An isoleucine on a loop near the N-terminus marked one side of the site on the target, a PPC domain-containing DNA-binding protein from an unclassified Spiroplasma. All structures and outcomes described here came from computational prediction, and binding was never measured.

Target sequence: MKIKKMIGNKYALIIEKDEMIIKTLEQFAIKENIGMAQFQMIGAITNVTLGYIPKKSTDYVKKIFLEQYELLSTIGTIIWDEKDRNKPIIHCHTTFGNDNFNVIGGVIC

Starting design, a 70-residue minibinder: DQKILVFIMDESGGKLSPEEIKEFAKQMNEVWEELKKDAKDDKEERKAKQMVATMFQRSLLQNKRSSSNQ

Folding the sequences together gives this model.
Amino acid sequence: MKIKKMIGNKYALIIEKDEMIIKTLEQFAIKENIGMAQFQMIGAITNVTLGYIPKKSTDYVKKIFLEQYELLSTIGTIIWDEKDRNKPIIHCHTTFGNDNFNVIGGVIC
Amino acid sequence: DQKILVFIMDESGGKLSPEEIKEFAKQMNEVWEELKKDAKDDKEERKAKQMVATMFQRSLLQNKRSSSNQ
Repeated sequence: MKIKKMIGNKYALIIEKDEMIIKTLEQFAIKENIGMAQFQMIGAITNVTLGYIPKKSTDYVKKIFLEQYELLSTIGTIIWDEKDRNKPIIHCHTTFGNDNFNVIGGVIC
Repeated sequence: DQKILVFIMDESGGKLSPEEIKEFAKQMNEVWEELKKDAKDDKEERKAKQMVATMFQRSLLQNKRSSSNQ
């Protein structure tokens, strides 16, 4: 990852081709000792895992997407676990599209 | 290939002054220069510019919405 700390406690973060989104954001949050934050993303994504809890279930469902997609609406938050102040919690909701204009969405794991 | 630009706003950040916006714009241009280093052709370079321009515009709109008393 490449980090640019900017004026006003803002950051630009570049996530590179072999880096996992959630793990990279966790490492960023620890390295920069960031407070609670919000973020947005733009670009191309590969090897992403999505999850959600179906309305009829209490079980969390996960699916891996290995192809390359264009990020559409992708936003999230960084907070810290109340019971473990060294554990960042990343919540990221995404939609992404392919070259057939099919759109997929969910929570990034 | 995967390439993602993330813009992060720490909750402790405040509204940028007009002078701070000038520095912010310079810093966003530096982000574009970094992305441009990895561009393989003119198409990727234009995409990198569009990504940075979009994030810069969104950030300015958020700054206009920020509380003036913090």

Binder residues 4 to 10 formed a strand that hydrogen-bonded to the target backbone on both sides, along Asn9 to Ile15 and Gln38 to Ile42. The binder's first helix lay against the loop isoleucine, Ile7, and the neighboring strands, while its second covered target Gln40 to Gly43. Each round added substitutions to the best design so far, called the working design, and was compared with it.

## Round 1

E20H+E23M was predicted to be severely damaging. Both glutamates, in the binder's first helix, had rested against target Ile7. The variant could not be placed reliably on the target, and the original contacts did not explain so large an effect. The starting sequence remained the working design.

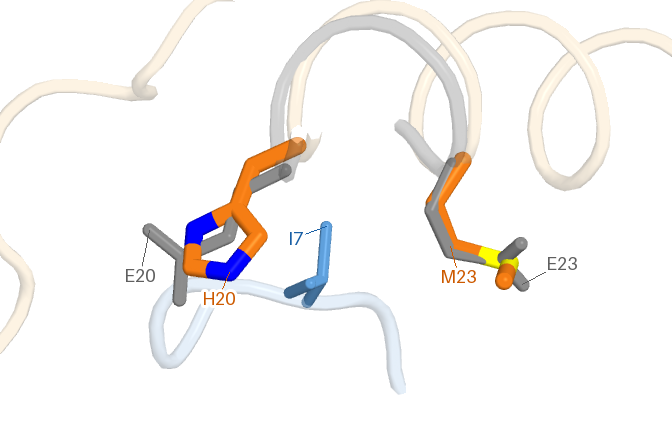
E20H+E23M near target Ile7, with old side chains in gray, new ones in orange and target residues in blue. Dashes in these pictures mark polar contacts in a single prediction; the description keeps to bonds found in a majority of the models.

## Round 2

F7Y+E30I was predicted to be tolerated, with essentially no net change. In the binder strand, Tyr7 kept the phenylalanine's contact with target Lys10 and its backbone hydrogen bond with Gln40. Binder Ile30 still touched target Lys4 but could not form the glutamate's salt bridge. Elsewhere, binder Gln62 gained a hydrogen bond to target Gln40, and binder Met9 left target Lys10. Gains and losses may have balanced, and neither substitution was kept.

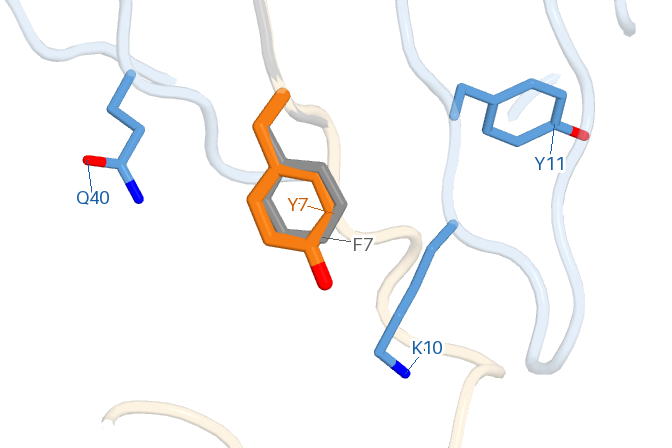
F7Y with target Lys10, Tyr11 and Gln40.

## Round 3

E20L+L35W was computed to be unfavorable. Both first-helix positions retained their target partners, Ile7 for Leu20 and Ile14 for Trp35, and binder Gln2 gained contact with target Thr46. The contacts therefore did not account for the decline, although the large indole evidently found no additional partner. The pair was dropped.

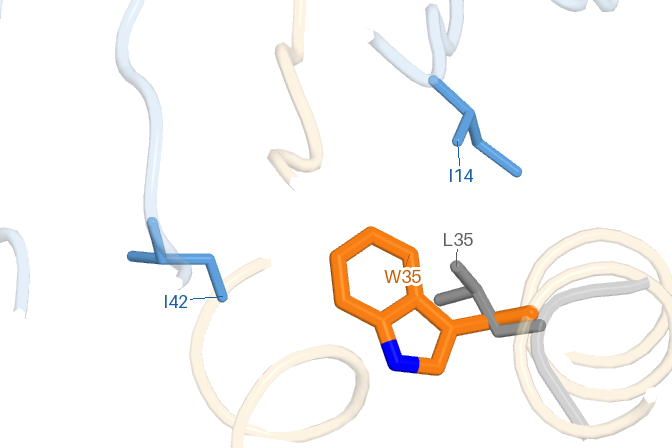
L35W beside target Ile14 and Ile42.

## Round 4

Q2R+K3H+L5I+F24W was expected to reduce affinity sharply. Binder Arg2 touched target Ala44 and Gln68 but lacked the glutamine's hydrogen bonds to the backbone of Glu16, Glu19 and Thr46. Binder His3 lay against target Ile14 and Glu16, without the lysine's salt bridge to Glu16 or backbone bond with Ala44. Binder Ile5 kept only its backbone bond with target Ile42, and Trp24 lost target Ile7. Despite a few gains elsewhere, weaker anchoring of the binder's N-terminus plausibly contributed, and the set was discarded.

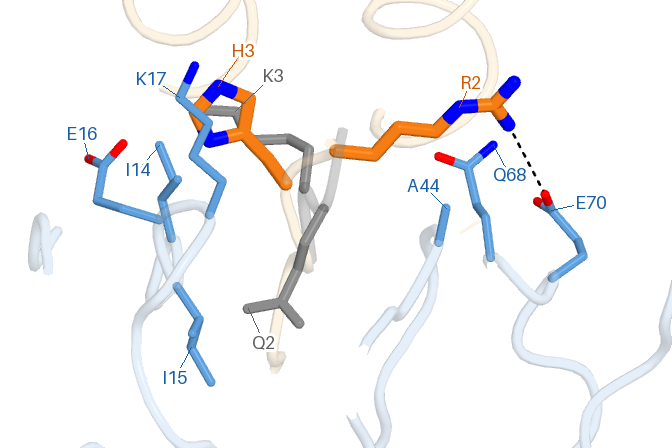
Q2R+K3H among target Ile14, Glu16, Lys17, Ala44 and Gln68.

## Round 5

D10G+F24M was computed to be about neutral. At the end of the binder strand, Gly10 preserved the backbone bond with target Asn9 but lost the aspartate's hydrogen bond to Gly35. Binder Met24 only grazed target Ile7 and Lys10, whereas the phenylalanine had lain against both and against Met6. Binder Phe7 now reached that methionine, perhaps compensating. The working design stayed as it was.

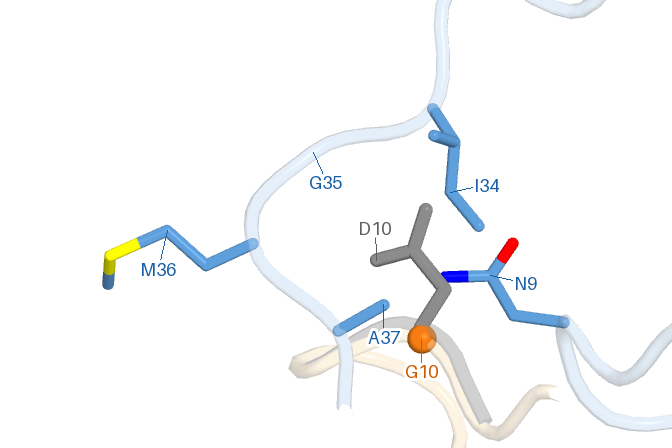
D10G near target Asn9, Ile34, Gly35 and Met36.

## Round 6

For K3R+I4T+F24R+E30T, the predicted effect was highly damaging. Binder Ile4 had sat among the nonpolar side chains of target Ile21, Met41, Ile45 and Leu71, which a short, polar threonine would cover poorly. Arg24 brought a positive charge to a position facing target Lys10, and Thr30 removed the salt-bridge partner of target Lys4. No dependable complex emerged to test these explanations, and the set was rejected.

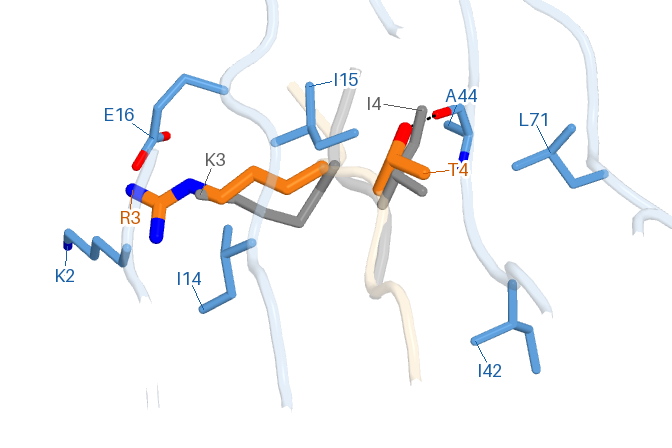
K3R+I4T with target Ile14, Ile15, Glu16, Ala44 and Leu71.

## Round 7

V6N+F7E+E20I+Q62R was computed to be strongly unfavorable, leaving the binding mode unresolved. Binder Val6 had pointed into a hydrophobic cluster of target Leu13, Ile15, Phe39 and Met41, where an asparagine amide would probably lack hydrogen-bond partners. Glu7 also removed an aromatic ring from the binder strand. These effects could not be separated from the two helix substitutions, and none was retained.

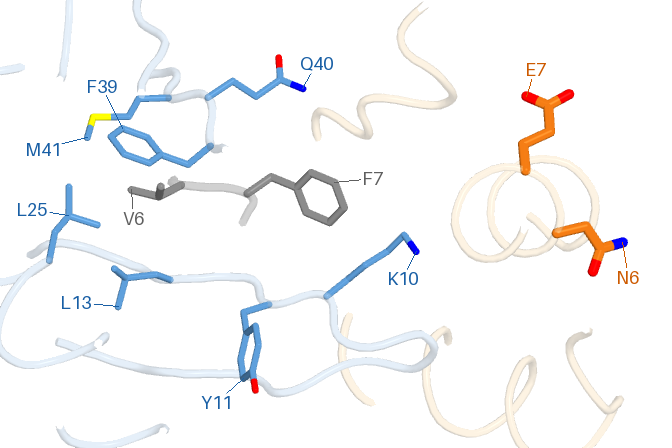
V6N+F7E, superimposed on the earlier design's pose, with target Lys10, Leu13, Phe39 and Met41.

## Round 8

A large reduction in affinity was expected for L16Y+E30R+L35V+M51R. The binder's leucines had touched target Ile7 and Lys10 (Leu16) and Ile14 (Leu35), while its Met51 had covered target Ile42 and Gly43. Arg30 would face target Lys4 with a like charge, and Arg51 would put a charge on a nonpolar patch. Because the variant's position was uncertain, these remained inferences. It was set aside.

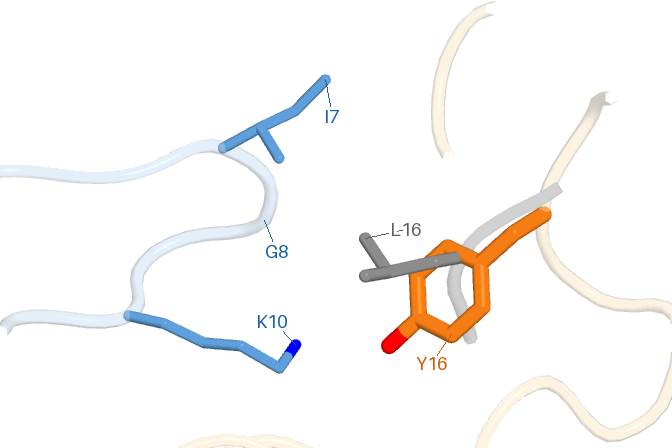
L16Y, superimposed on the earlier design's pose, with target Ile7, Gly8 and Lys10.

## Round 9

E11K+L16M+M28Y+M55A was predicted to be very damaging and gave no trustworthy complex. Binder Glu11 had bonded to the backbone of target Met36, and binder Met28 had touched target Met6. In the second helix, binder Met55 had spanned target Gln40, Met41 and Ile42, a surface that alanine is probably too short to cover. No single cause could be identified, and the working design was unchanged.

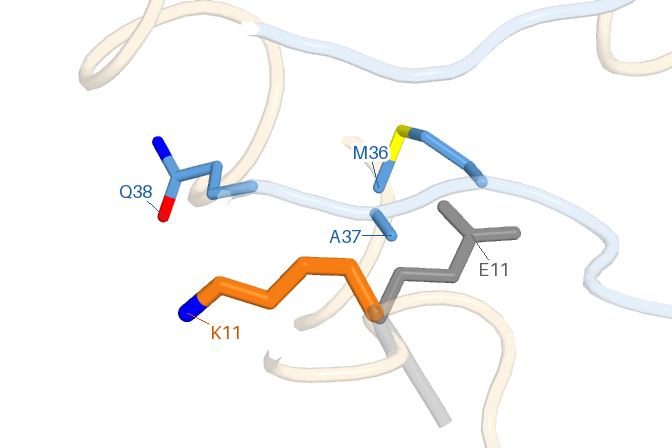
E11K beside target Met36, Ala37 and Gln38.

## Round 10

F24L+R58H was expected to reduce affinity. Binder Leu24 kept the contacts with target Met6, Ile7 and Lys10. Binder His58 still hydrogen-bonded to target Gln40 but no longer lay against it as the longer arginine had. Binder Leu5 and Leu16 also lost side-chain contact with target Ile42 and Ile7, respectively. A looser fit may have outweighed small gains elsewhere, and the pair was not adopted.

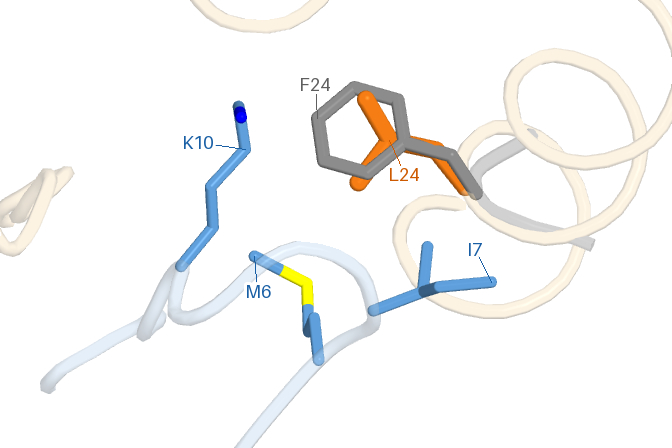
F24L with target Met6, Ile7 and Lys10.

## Round 11

The computed effect of V6L+D10F was unfavorable. Binder Leu6 lost the valine's backbone bond with target Leu13 and made only glancing contact with the hydrophobic cluster. Binder Phe10 lost the hydrogen bonds to target Asn9 and Gly35. Binder Ile4, Leu5 and Ile8 shed contacts too, suggesting that the bulkier side chains kept the strand from seating fully. Both substitutions were abandoned.

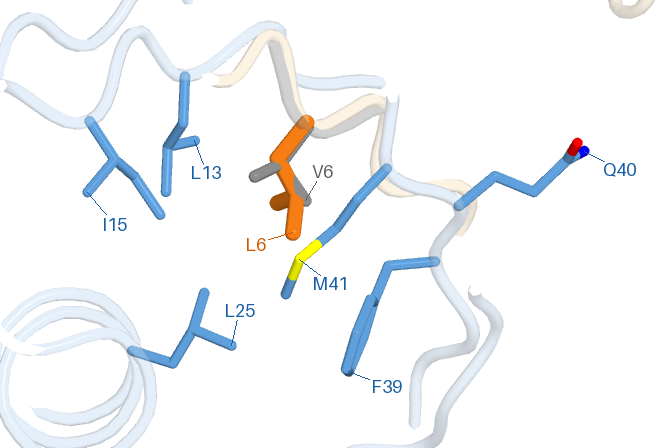
V6L among target Leu13, Ile15, Phe39 and Met41.

## Round 12

D1S+I4R+S12G+Q27E was predicted to be advantageous. Binder Arg4 kept the backbone bond with target Ile15 and the contact with Met41. It gave up target Ile21, Ile45 and Leu71, but lay along Ile15, Lys17 and Ala44 and hydrogen-bonded to the backbone of Glu16 and Glu19. Arginine can offer both a nonpolar stem and a hydrogen-bonding tip, a reach that the threonine of round 6 lacked.

Binder Ser1 and Gly12 lost hydrogen bonds to target Gln68 and Asn9, respectively, while binder Glu11 gained a backbone bond to Asn9. Binder Glu27 kept the glutamine's contacts and added a negative charge near target Lys4. Individual contributions were not isolated, and all four substitutions entered the working design.

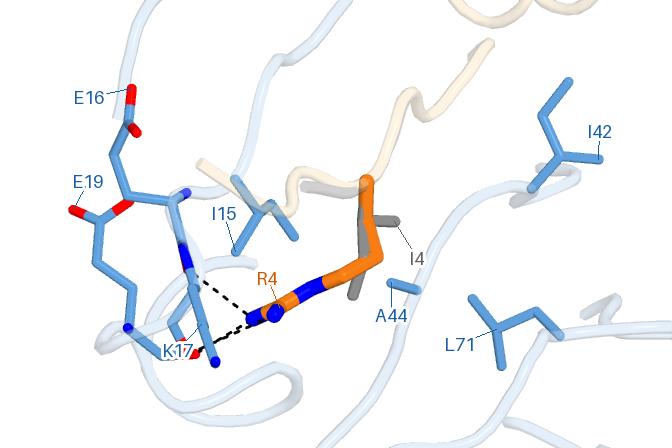
I4R with target Ile15, Glu16, Lys17, Glu19 and Ala44.

## Round 13

Q2M+V6I+G12L+E27Y was computed to be highly unfavorable, with no reliable placement on the target. Binder Gln2 had lain against target Lys17, Ala44 and Gln68, and binder Glu27 against target Lys4, Met6 and Ile7. Isoleucine enlarged binder Val6 by only one carbon, which might still have crowded the hydrophobic cluster, but the other substitutions could equally have been responsible. The round 12 design was retained.

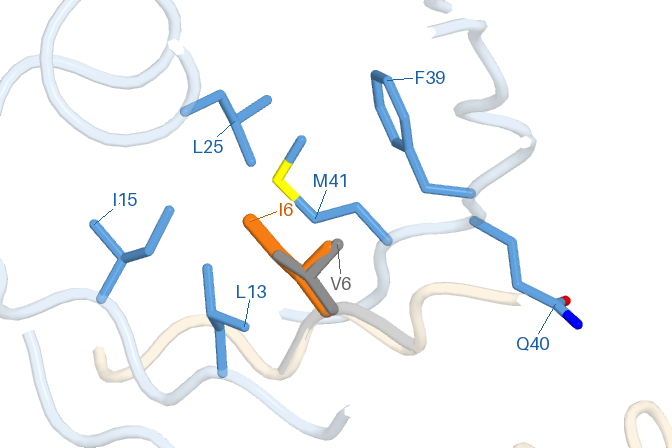
V6I among target Leu13, Ile15, Phe39 and Met41.

## Round 14

L5F+E11L+L16H+L35K was expected to reduce affinity greatly. Binder Leu5 and Glu11 had been bonded to the backbone of target Ile42 and Met36, respectively. His16 and Lys35 replaced binder leucines facing target Ile7 and Ile14 with more polar groups, probably a poorer match. The resulting complex was too uncertain to interpret, and the set was discarded.

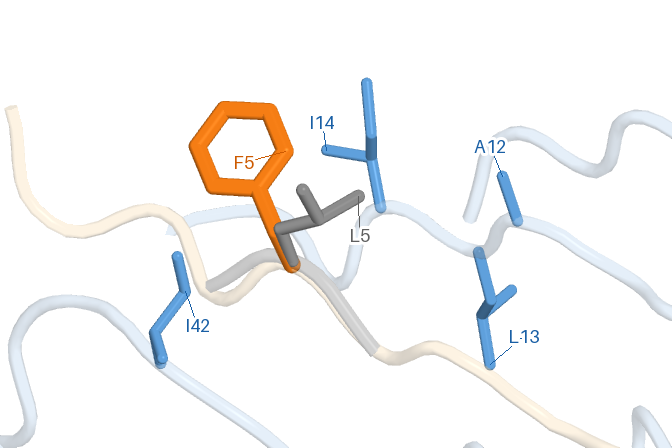
L5F near target Ala12, Leu13, Ile14 and Ile42.

## Round 15

V6T+F7R+I8A+K47R was predicted to be severely damaging, and no credible binding mode was found. Binder Ile8 had filled the space among target Tyr11, Leu13, Phe28 and Phe39, which alanine would leave largely empty. Thr6 brought a hydroxyl into the adjoining hydrophobic cluster, and Arg7 a like charge beside target Lys10. Disruption of the strand's fit was a plausible cause, and nothing was carried forward.

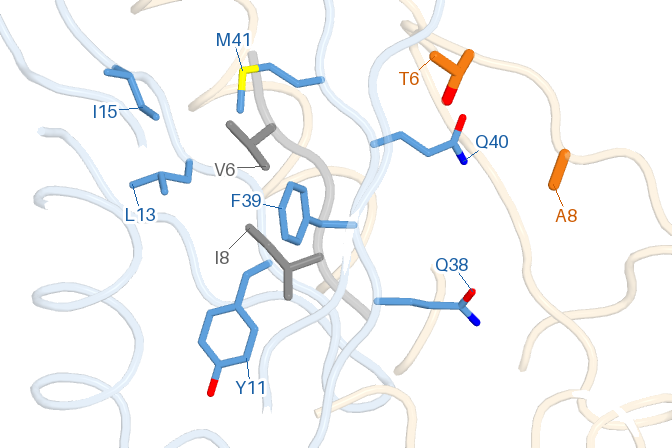
V6T+I8A, superimposed on the earlier design's pose, with target Tyr11, Leu13, Ile15, Phe39 and Met41.

## Round 16

F7Y+K47R was expected to enhance affinity. Binder Tyr7 preserved the contacts with target Met6 and Lys10 and the backbone bond with Gln40, while binder Arg47 maintained the salt bridge with target Glu70. Target Lys10 gained a hydrogen bond from the backbone of binder Gly14 and a contact with binder Leu16, which may explain the benefit. Neither substitution had been tried alone, so neither could take the credit. Both joined the working design.

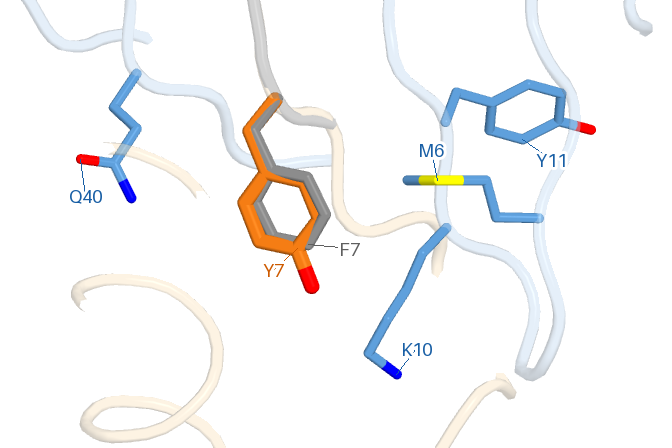
F7Y with target Met6, Lys10, Tyr11 and Gln40.

## Final design and preferences of the site

The best design carried D1S+I4R+F7Y+S12G+Q27E+K47R. It was predicted to improve on the start, and its interface was modelled with confidence.

Final sequence: SQKRLVYIMDEGGGKLSPEEIKEFAKEMNEVWEELKKDAKDDKEERRAKQMVATMFQRSLLQNKRSSSNQ

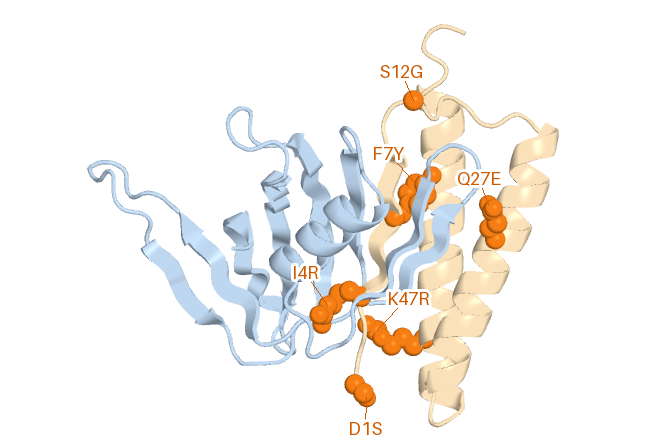
The whole final complex, with the target in pale blue, the binder in pale orange and side chains that differ from the start as orange spheres.

The predictions favored a binder strand paired with the target backbone on both sides. Within it, they favored Val6 and Ile8 against the hydrophobic surface around target Leu13 and Phe39, an aromatic residue at position 7 beside target Lys10, and Arg4 reaching the backbone of target Glu16 to Glu19. Every variant that altered Val6 fared worse, although each also carried other substitutions.

Around the strand, the favored designs kept nonpolar binder residues at 16, 24, 28 and 35 against target Met6, Ile7 and Ile14, methionines at 51 and 55 over target Ile42, and Arg58 on target Gln40. Charges were largely complementary, with binder Glu30, Glu34 and Asp38 facing target Lys4 and Lys2, and binder Lys3 and Arg47 facing target Glu16 and Glu70. Since all substitutions came in groups, the cautions were tentative: the predictions argued against bulkier or polar residues at binder position 6, truncation at 8 or 55, replacement of Glu20, and positive charges facing the target's lysines.